A minibinder against an mRNA interferase from Verrucomicrobiota

Our starting design was a 64-residue minibinder that lay with its first helix across strands, loops and a helix of the target, an mRNA interferase from Verrucomicrobiota. All the structures and binding effects here were computed, not measured.

The target sequence: MNPSVITKINSFEVWLADFGFIGKIRPVLILSIPQENDARNLVVVLPLTSQIRGLRGEVNIGKPKWLPKQSAVNIQGIASIDANKLVRKMGKLTDSQITNIKEKLCEYLSL

The starting binder: QPDNLTPKERRELLRKFLQAMKDLKSGKIKGKADIDKVVDRLRREFPNGAAIIKIRETLLNIMQ

In silico complex, binder last:
Amino acid sequence: MNPSVITKINSFEVWLADFGFIGKIRPVLILSIPQENDARNLVVVLPLTSQIRGLRGEVNIGKPKWLPKQSAVNIQGIASIDANKLVRKMGKLTDSQITNIKEKLCEYLSL
Amino acid sequence: QPDNLTPKERRELLRKFLQAMKDLKSGKIKGKADIDKVVDRLRREFPNGAAIIKIRETLLNIMQ
């Protein structure tokens, strides 16, 4: 079996993606993986940013070994994209980071 | 009442919000009228006014 041909997308993984305006490749956090009822193969993502301003909706995740810079998740940039825009998996958030992201996402949505 | 939802209801509403985002992307829902239909259905199922208002605002922003 060749692992390079078997790729599964999981929630709270960070993937490099062709996201946003043309030619921009950037890390995104996976919130929702493709579902059977989706009209096409879609994910919901949060973009990462290295330009951390301390603004509402930014959730600092530090500098994991698999990222080149200090980074935050930008909840305000929430978007759905085709799963075929995902280039490669970079890593996965820790359980404590996942808990914090879920809490901040709920705050953003007034849940 | 800003938050009458149980933890289960909160997770379900979040799931429905994420699905609506996908439906906008795929074209299954289009424009403000379709967003308002989705929001009206959510309001009937989940009487949390603050979350429903924020969800509507977010879907409209994404559409633009």
């Amino acid at each position: 079996m060749n692992p390079s041909v078997i790729t599964k997308i999981n929630s709270f993984e960070v993937w490099l993606a062709d996201f946003g305006f043309i030619g921009k490749i950037r890390p995104v956090l996976i919130l929702s993986i493709p579902q059977e009822n989706d009209a096409r193969n879609l994910v919901v993502v949060l973009p990462l940013t290295s330009q951390i301003r301390g603004l509402r909706g930014e959730v600092n995740i530090g500098k994991p070994k698999w990222l080149p810079k200090q980074s935050a998740v930008n909840i305000q940039g929430i978007a759905s994209i085709d799963a075929n825009k995902l280039v490669r998996k970079m890593g996965k958030l820790t359980d404590s980071q996942i808990t914090n992201i879920k809490e901040k996402l709920c705050e953003y949505l007034s849940l | 009442q800003p938050d009458n939802l149980t933890p289960k209801e909160r997770r379900e509403l979040l799931r429905k919000f994420l699905q609506a985002m996908k439906d906008l992307k795929s074209g299954k829902i289009k424009g403000k009228a379709d967003i308002d239909k989705v929001v009206d259905r959510l309001r009937r199922e989940f009487p949390n006014g603050a979350a429903i208002i924020k969800i509507r605002e977010t879907l409209l922003n994404i559409m633009q």

The early part of the binder's first helix met the target's C-terminal leucines, Leu105, Leu109 and Leu111. Further along, it crossed the target's strands near Val44 and reached the loop carrying Asp38 and Arg40. The binder's third helix also rested against the target's C-terminal end.

The first design made the substitution Lys22Ala in the binder's first helix. The lysine had formed a salt bridge with target Asp38, hydrogen-bonded to Ser32 and the backbones of Ile33 and Leu42, and lain against Leu42, Val43 and Val44. Relative to the start, the predicted interaction was far weaker. No reliable pose emerged, probably because a methyl group offers neither lysine's reach nor its charge.

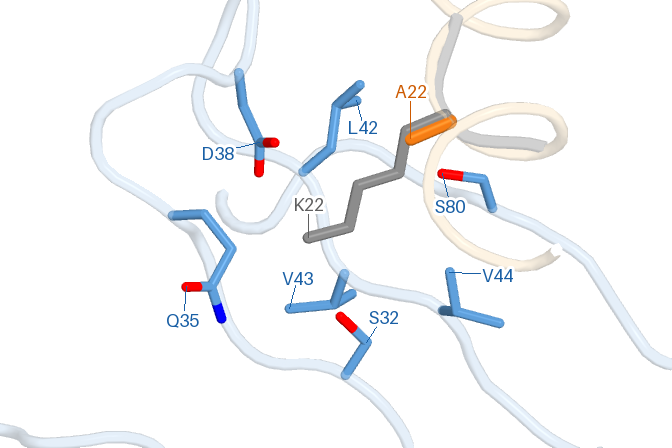
Lys22Ala overlaid on the earlier pose, with the old side chain gray, the new one orange, and target residues including Ser32 and Asp38 blue. Throughout, dashed lines are the polar contacts of just the one model drawn; the text follows the consensus of the predictions, so the two can differ.

Ser26Asn changed a first-helix serine that only grazed target Ala39, Arg40 and Leu42. The computed call was worse. The asparagine settled against target Arg40, a contact that did not explain the decline.

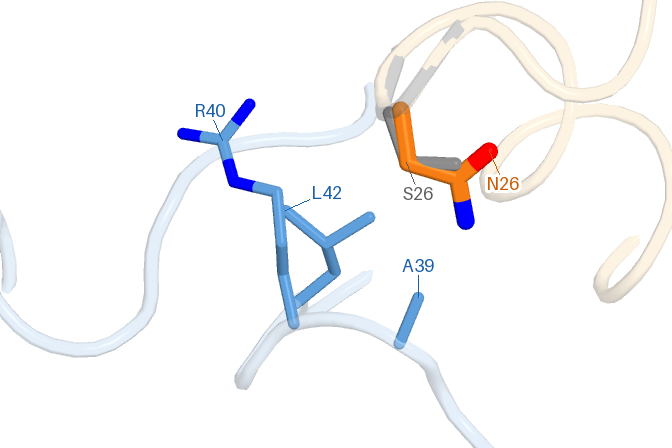
Ser26Asn beside target Ala39, Arg40 and Leu42.

Met21Leu + Lys22Arg changed the lysine together with its neighbour, which touched target Val44, Ile78 and Ala79. With both applied, predicted binding stayed about flat, and the start was retained. Leucine kept Val44 and Ile78, while arginine kept the Ser32 hydrogen bond and touched Leu42 and Val44. The salt bridge disappeared, as did binder Lys25's hydrogen bond to target Arg40. A long, positive side chain may have mattered more than the exact bonds.

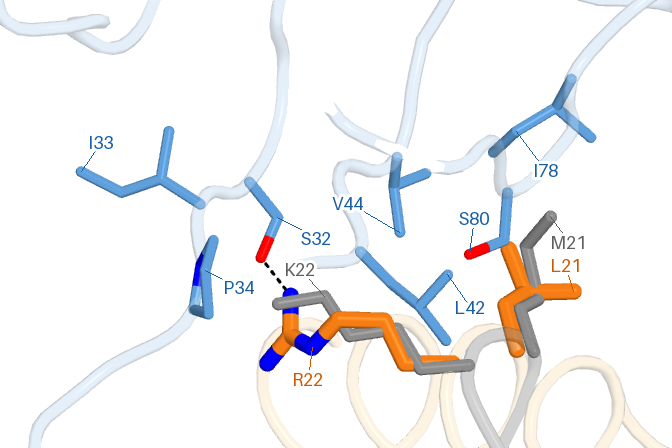
Met21Leu + Lys22Arg near target Ser32, Leu42, Val44 and Ile78.

Lys22His again replaced the partner of target Ser32 and Asp38. Under this substitution, the modelled interface became far weaker, and the binder could not be placed with confidence. Histidine is shorter and mostly neutral, which likely made it a poor stand-in.

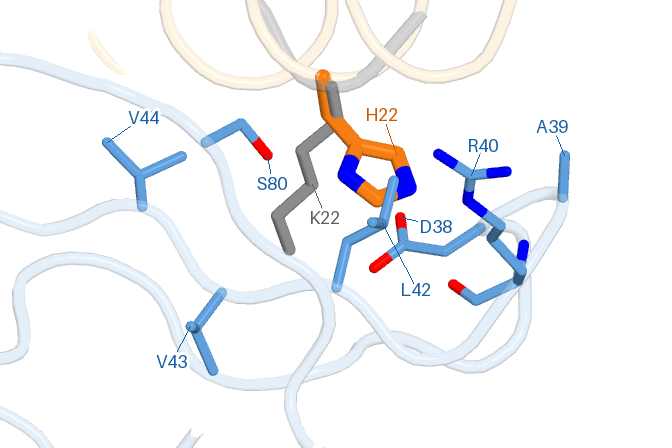
Lys22His overlaid on the earlier pose, near target Asp38, Leu42 and Val44.

Let's talk about Phe17Leu, in the middle of the first helix, where the ring lay against target Ile78 and Leu109. It hurt predicted binding badly and left no dependable pose. Leucine is hydrophobic too, but perhaps too small to span those two target residues.

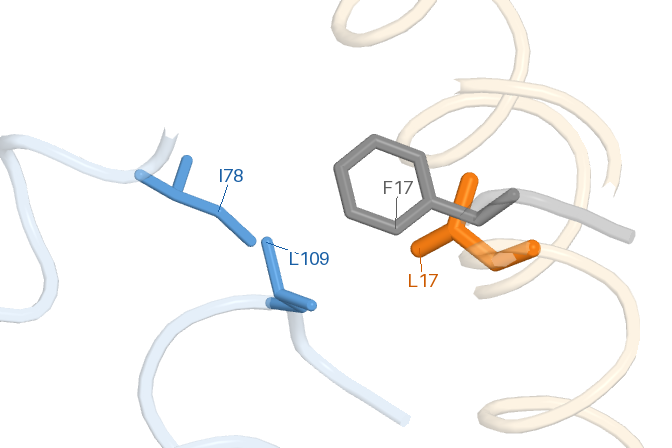
Phe17Leu with target Ile78 and Leu109.

Phe17Tyr + Ala51Val added a hydroxyl to that same ring and enlarged a third-helix alanine that touched target Leu111. Compared with the start, the pair made the predicted interaction far weaker, with no clear placement. A buried hydroxyl or a crowded valine could have been responsible, but neither was tried alone.

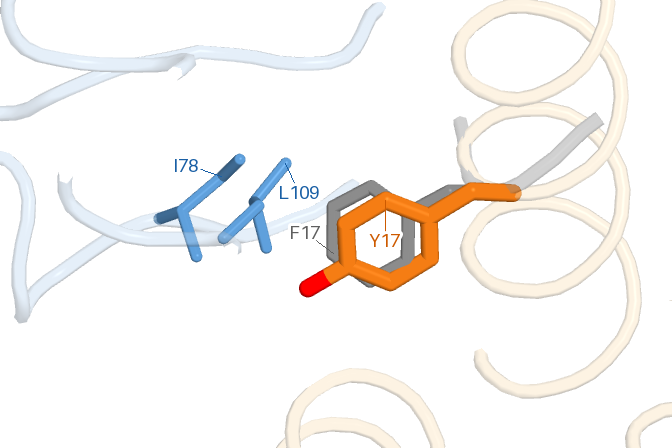
Phe17Tyr overlaid on the earlier pose, beside target Ile78 and Leu109.

Arg10Tyr replaced an arginine early in the first helix that leaned on target Leu111. The prediction came back far worse, and the binder's position was uncertain. A rigid, neutral ring may have fitted poorly where a flexible, positive chain had been.

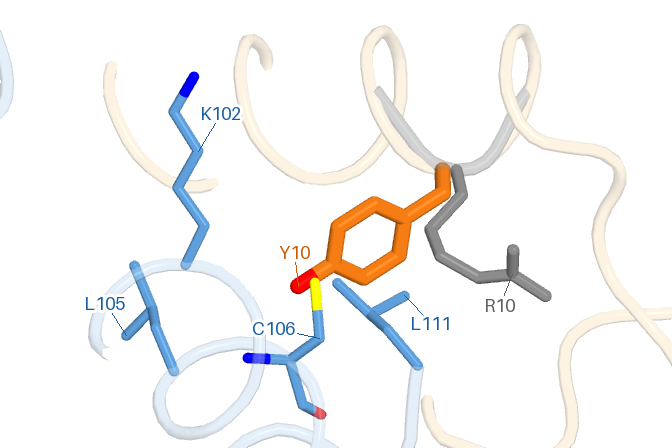
Arg10Tyr overlaid on the earlier pose, near target Leu105, Cys106 and Leu111.

Lys54Trp changed a third-helix lysine that touched target Tyr108 and Leu109 and sat near the like charge of Arg56. Once it was applied, expected binding dropped sharply, with no trustworthy pose. Any relief from charge repulsion was presumably outweighed by the difficulty of housing the bulky indole.

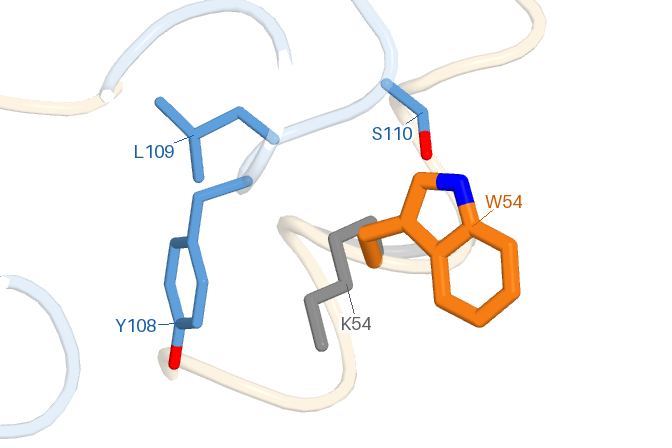
Lys54Trp overlaid on the earlier pose, by target Tyr108, Leu109 and Ser110.

Leu14Ala + Phe17Met altered two first-helix residues, the leucine touching target Leu105 and Leu111 and the phenylalanine touching Ile78 and Leu109. Under this pair, the computed interface became far weaker, and no convincing arrangement appeared. Lost hydrophobic bulk was a plausible cause, though the two effects could not be separated.

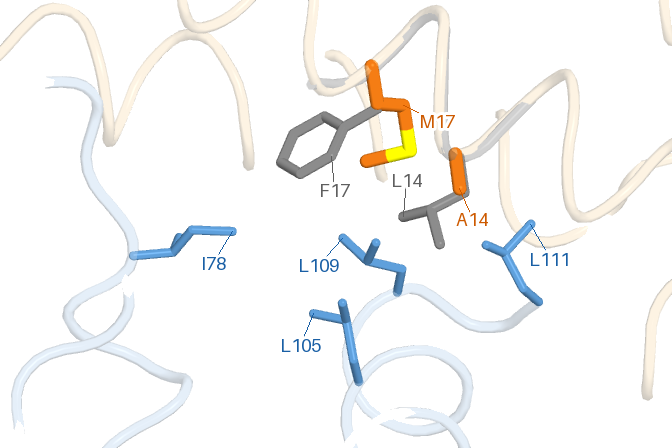
Leu14Ala + Phe17Met overlaid on the earlier pose, with target Ile78, Leu105, Leu109 and Leu111.

Let's turn to Lys22Glu + Lys25Arg. Binder Lys22 paired with target Asp38, while binder Lys25 touched target Leu42 and Ser80 and made a backbone hydrogen bond to Arg40. The pair greatly hurt predicted binding, leaving the pose unresolved. Glutamate would be expected to repel Asp38, but the arginine's share was unknown.

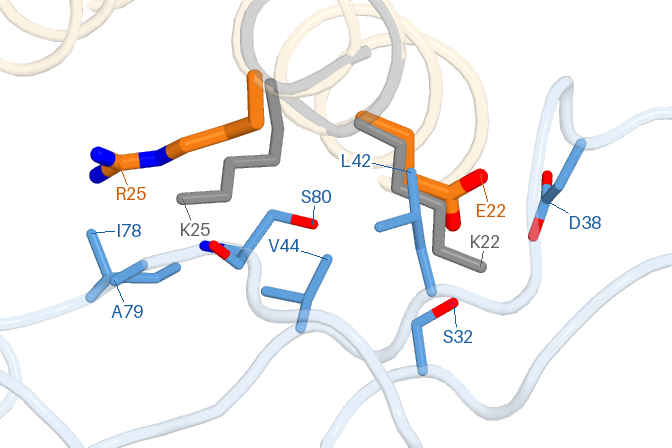
Lys22Glu + Lys25Arg overlaid on the earlier pose, near target Asp38, Leu42 and Ser80.

Leu14Ile put an isomer in place of the leucine against target Leu105 and Leu111. Relative to the start, still the best design so far, the modelled interaction was far weaker, without a reliable pose. Isoleucine branches closer to the backbone and favors helices less, so shape seemed to matter as well as hydrophobicity.

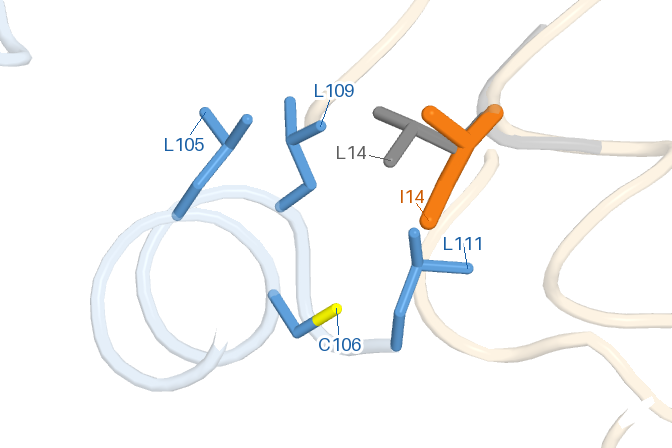
Leu14Ile overlaid on the earlier pose, beside target Leu105, Leu109 and Leu111.

Arg10Lys returned to the arginine resting on target Leu111. The computed call was better, and this became the best design so far. Lysine touched the same leucine, so the contacts did not explain the gain. Its slimmer tip may have fitted more easily while keeping the charge.

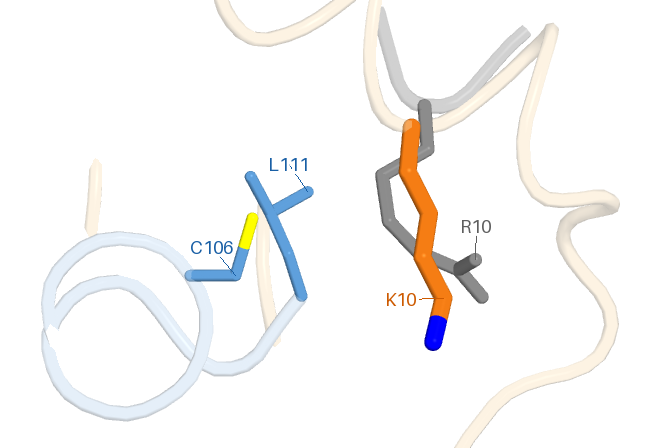
Arg10Lys with target Cys106 and Leu111.

On that background, Asp3Ser + Gly49Ser changed two binder loop residues. The aspartate had only brushed target Leu111, and the glycine had no lasting contact. With both applied, predicted binding went up, and both were carried forward. Binder Ser3 now rested against Leu111, Ser49 still had no regular partner, and binder Lys25 lost its contact with target Leu42 and its proximity to Arg40's charge. Removing a negative charge near the target's C-terminus may have helped, as may a stiffer loop, but neither substitution was isolated.

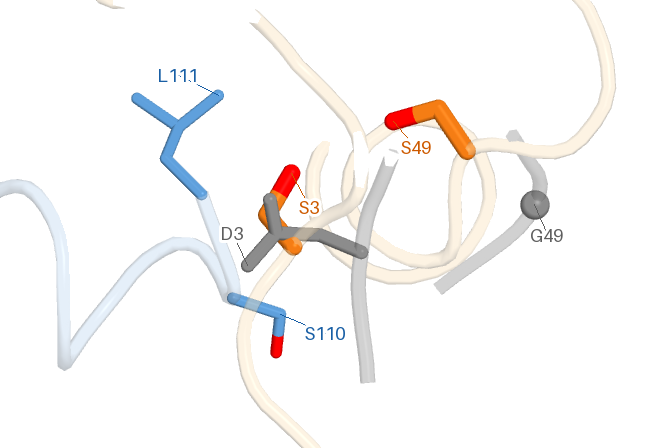
Asp3Ser + Gly49Ser with target Ser110 and Leu111.

Leu14Ser + Lys22Asp replaced a leucine that now touched only target Leu105, along with the lysine bonded to target Ser32 and Asp38. Under these substitutions, the predicted interface became far weaker, and no firm placement was found. Either a polar group on a hydrophobic patch or an acid facing Asp38 could have accounted for it.

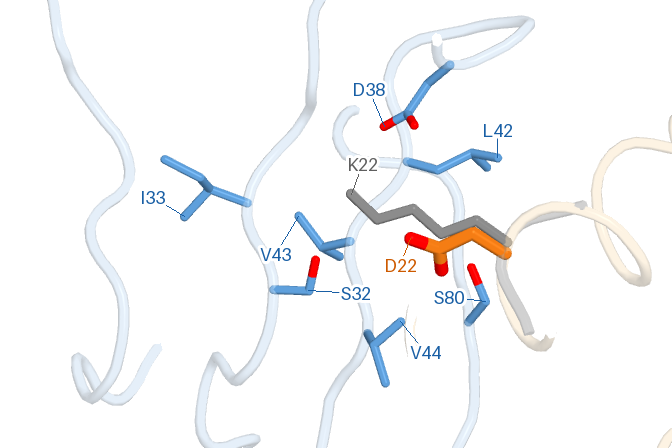
Lys22Asp overlaid on the earlier pose, near target Ser32, Ile33 and Asp38.

Let's consider Leu13Met, at another first-helix contact with target Leu111. It left predicted binding essentially unchanged and was not kept. Methionine held the same contact, while binder Lys25 regained target Leu42 and binder Lys22 stopped packing against target Asp38. One hydrophobic chain apparently served about as well as the other.

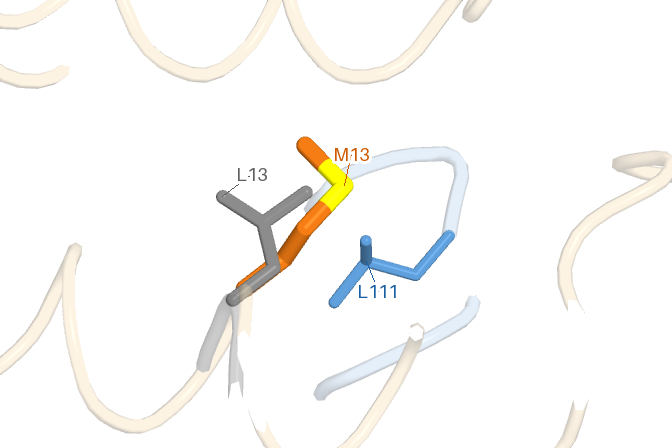
Leu13Met beside target Leu111.

Lys22Glu, this time alone, reversed the charge of the residue bonded to target Ser32, Ile33 and Asp38. Against the best design so far, the computed interaction was far weaker, with no dependable pose. Glutamate thus needed no second substitution to do harm, consistent with a site that prefers positive charge.

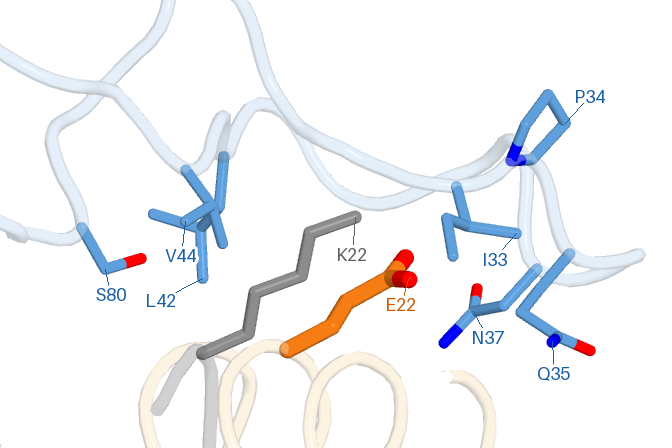
Lys22Glu near target Ile33, Gln35, Leu42 and Val44.

Leu13Arg replaced the leucine lying against target Leu111. The predicted result was far worse. Arginine still touched Leu111 and even hydrogen-bonded to its backbone, but other contacts shifted. Binder Lys10 lost target Leu111, binder Phe17 traded target Ile78 for Leu111, and binder Asp23 approached the like charge of target Asp38. The new bond probably could not repay that disturbance.

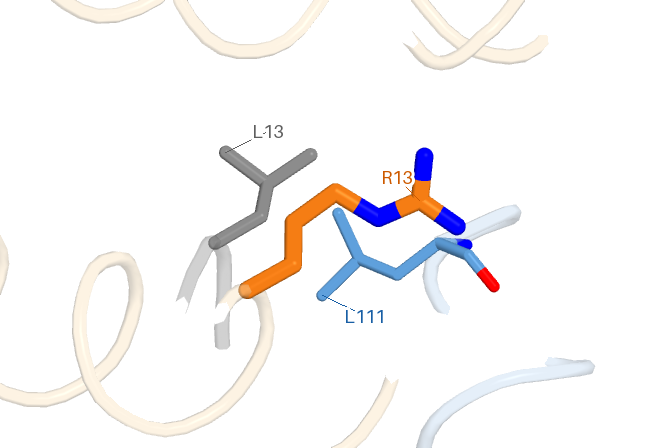
Leu13Arg beside target Leu111.

Ile62Asn changed a residue late in the third helix that scarcely reached target Ile78. When it was applied, expected binding rose, and the substitution was kept. Asparagine hydrogen-bonded to the backbone of Ile78, while binder Leu14 regained target Leu111 and binder Met21 lost target Val44. The likely benefit was an amide satisfying a backbone group, which isoleucine's side chain cannot do.

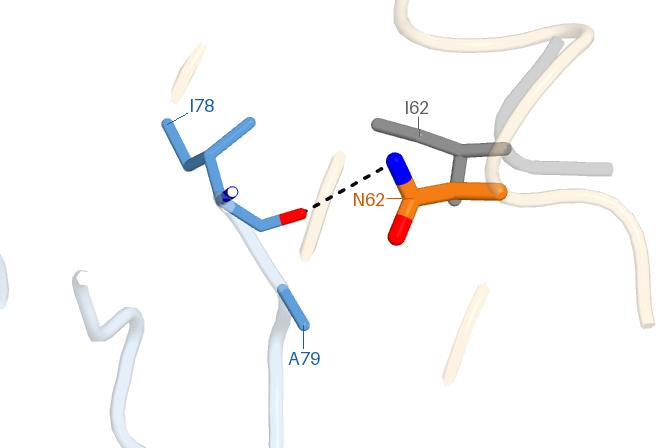
Ile62Asn with target Ile78 and Ala79.

Lys22Asn + Ala51Val changed the lysine linking target Ser32 and Asp38 and the alanine on target Leu111. Under this pair, the modelled interface became far weaker. Asparagine touched target Leu42 and hydrogen-bonded to Ser80, and valine touched target Ser110 and Leu111. However, the lysine's polar network was gone, as was binder Gln19's hydrogen bond to Asp38. Losing the long, positive chain was the likelier cause, though valine may have contributed.

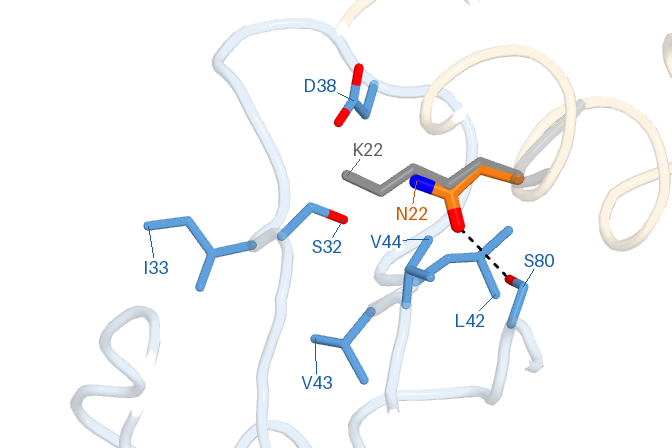
Lys22Asn near target Ser32, Asp38, Leu42 and Ser80.

The best design overall carried Asp3Ser + Arg10Lys + Gly49Ser + Ile62Asn. It was predicted to bind far better than the start, with a confidently modelled interface.

Its sequence: QPSNLTPKEKRELLRKFLQAMKDLKSGKIKGKADIDKVVDRLRREFPNSAAIIKIRETLLNNMQ

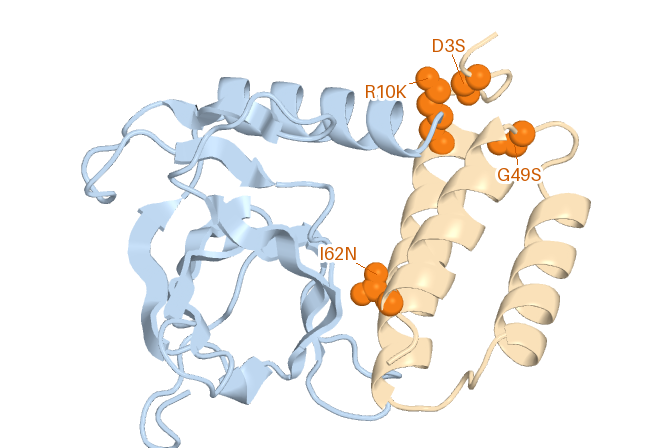
The whole final complex, with the target pale blue, the binder pale orange, and side chains that differ from the start as orange spheres.

So what did this target want from a binder? The predictions favored a long, positive side chain at binder position 22, facing target Ser32, Asp38 and the neighbouring strand. Lysine served, and arginine was tolerated alongside Met21Leu. Against the target's C-terminal leucines and Ile78, they favored particular hydrophobic shapes on the binder: leucine at 14, phenylalanine at 17, and leucine or methionine at 13.

Around that core, the predictions favored lysine at binder position 10, serine over asparagine at 26, serines at 3 and 49 taken together, and asparagine at 62 to reach the target's backbone. They argued against short, neutral or acidic residues at 22, large aromatic rings at 10 or 54, arginine at 13, and even such mild-looking swaps as isoleucine at 14 or leucine at 17.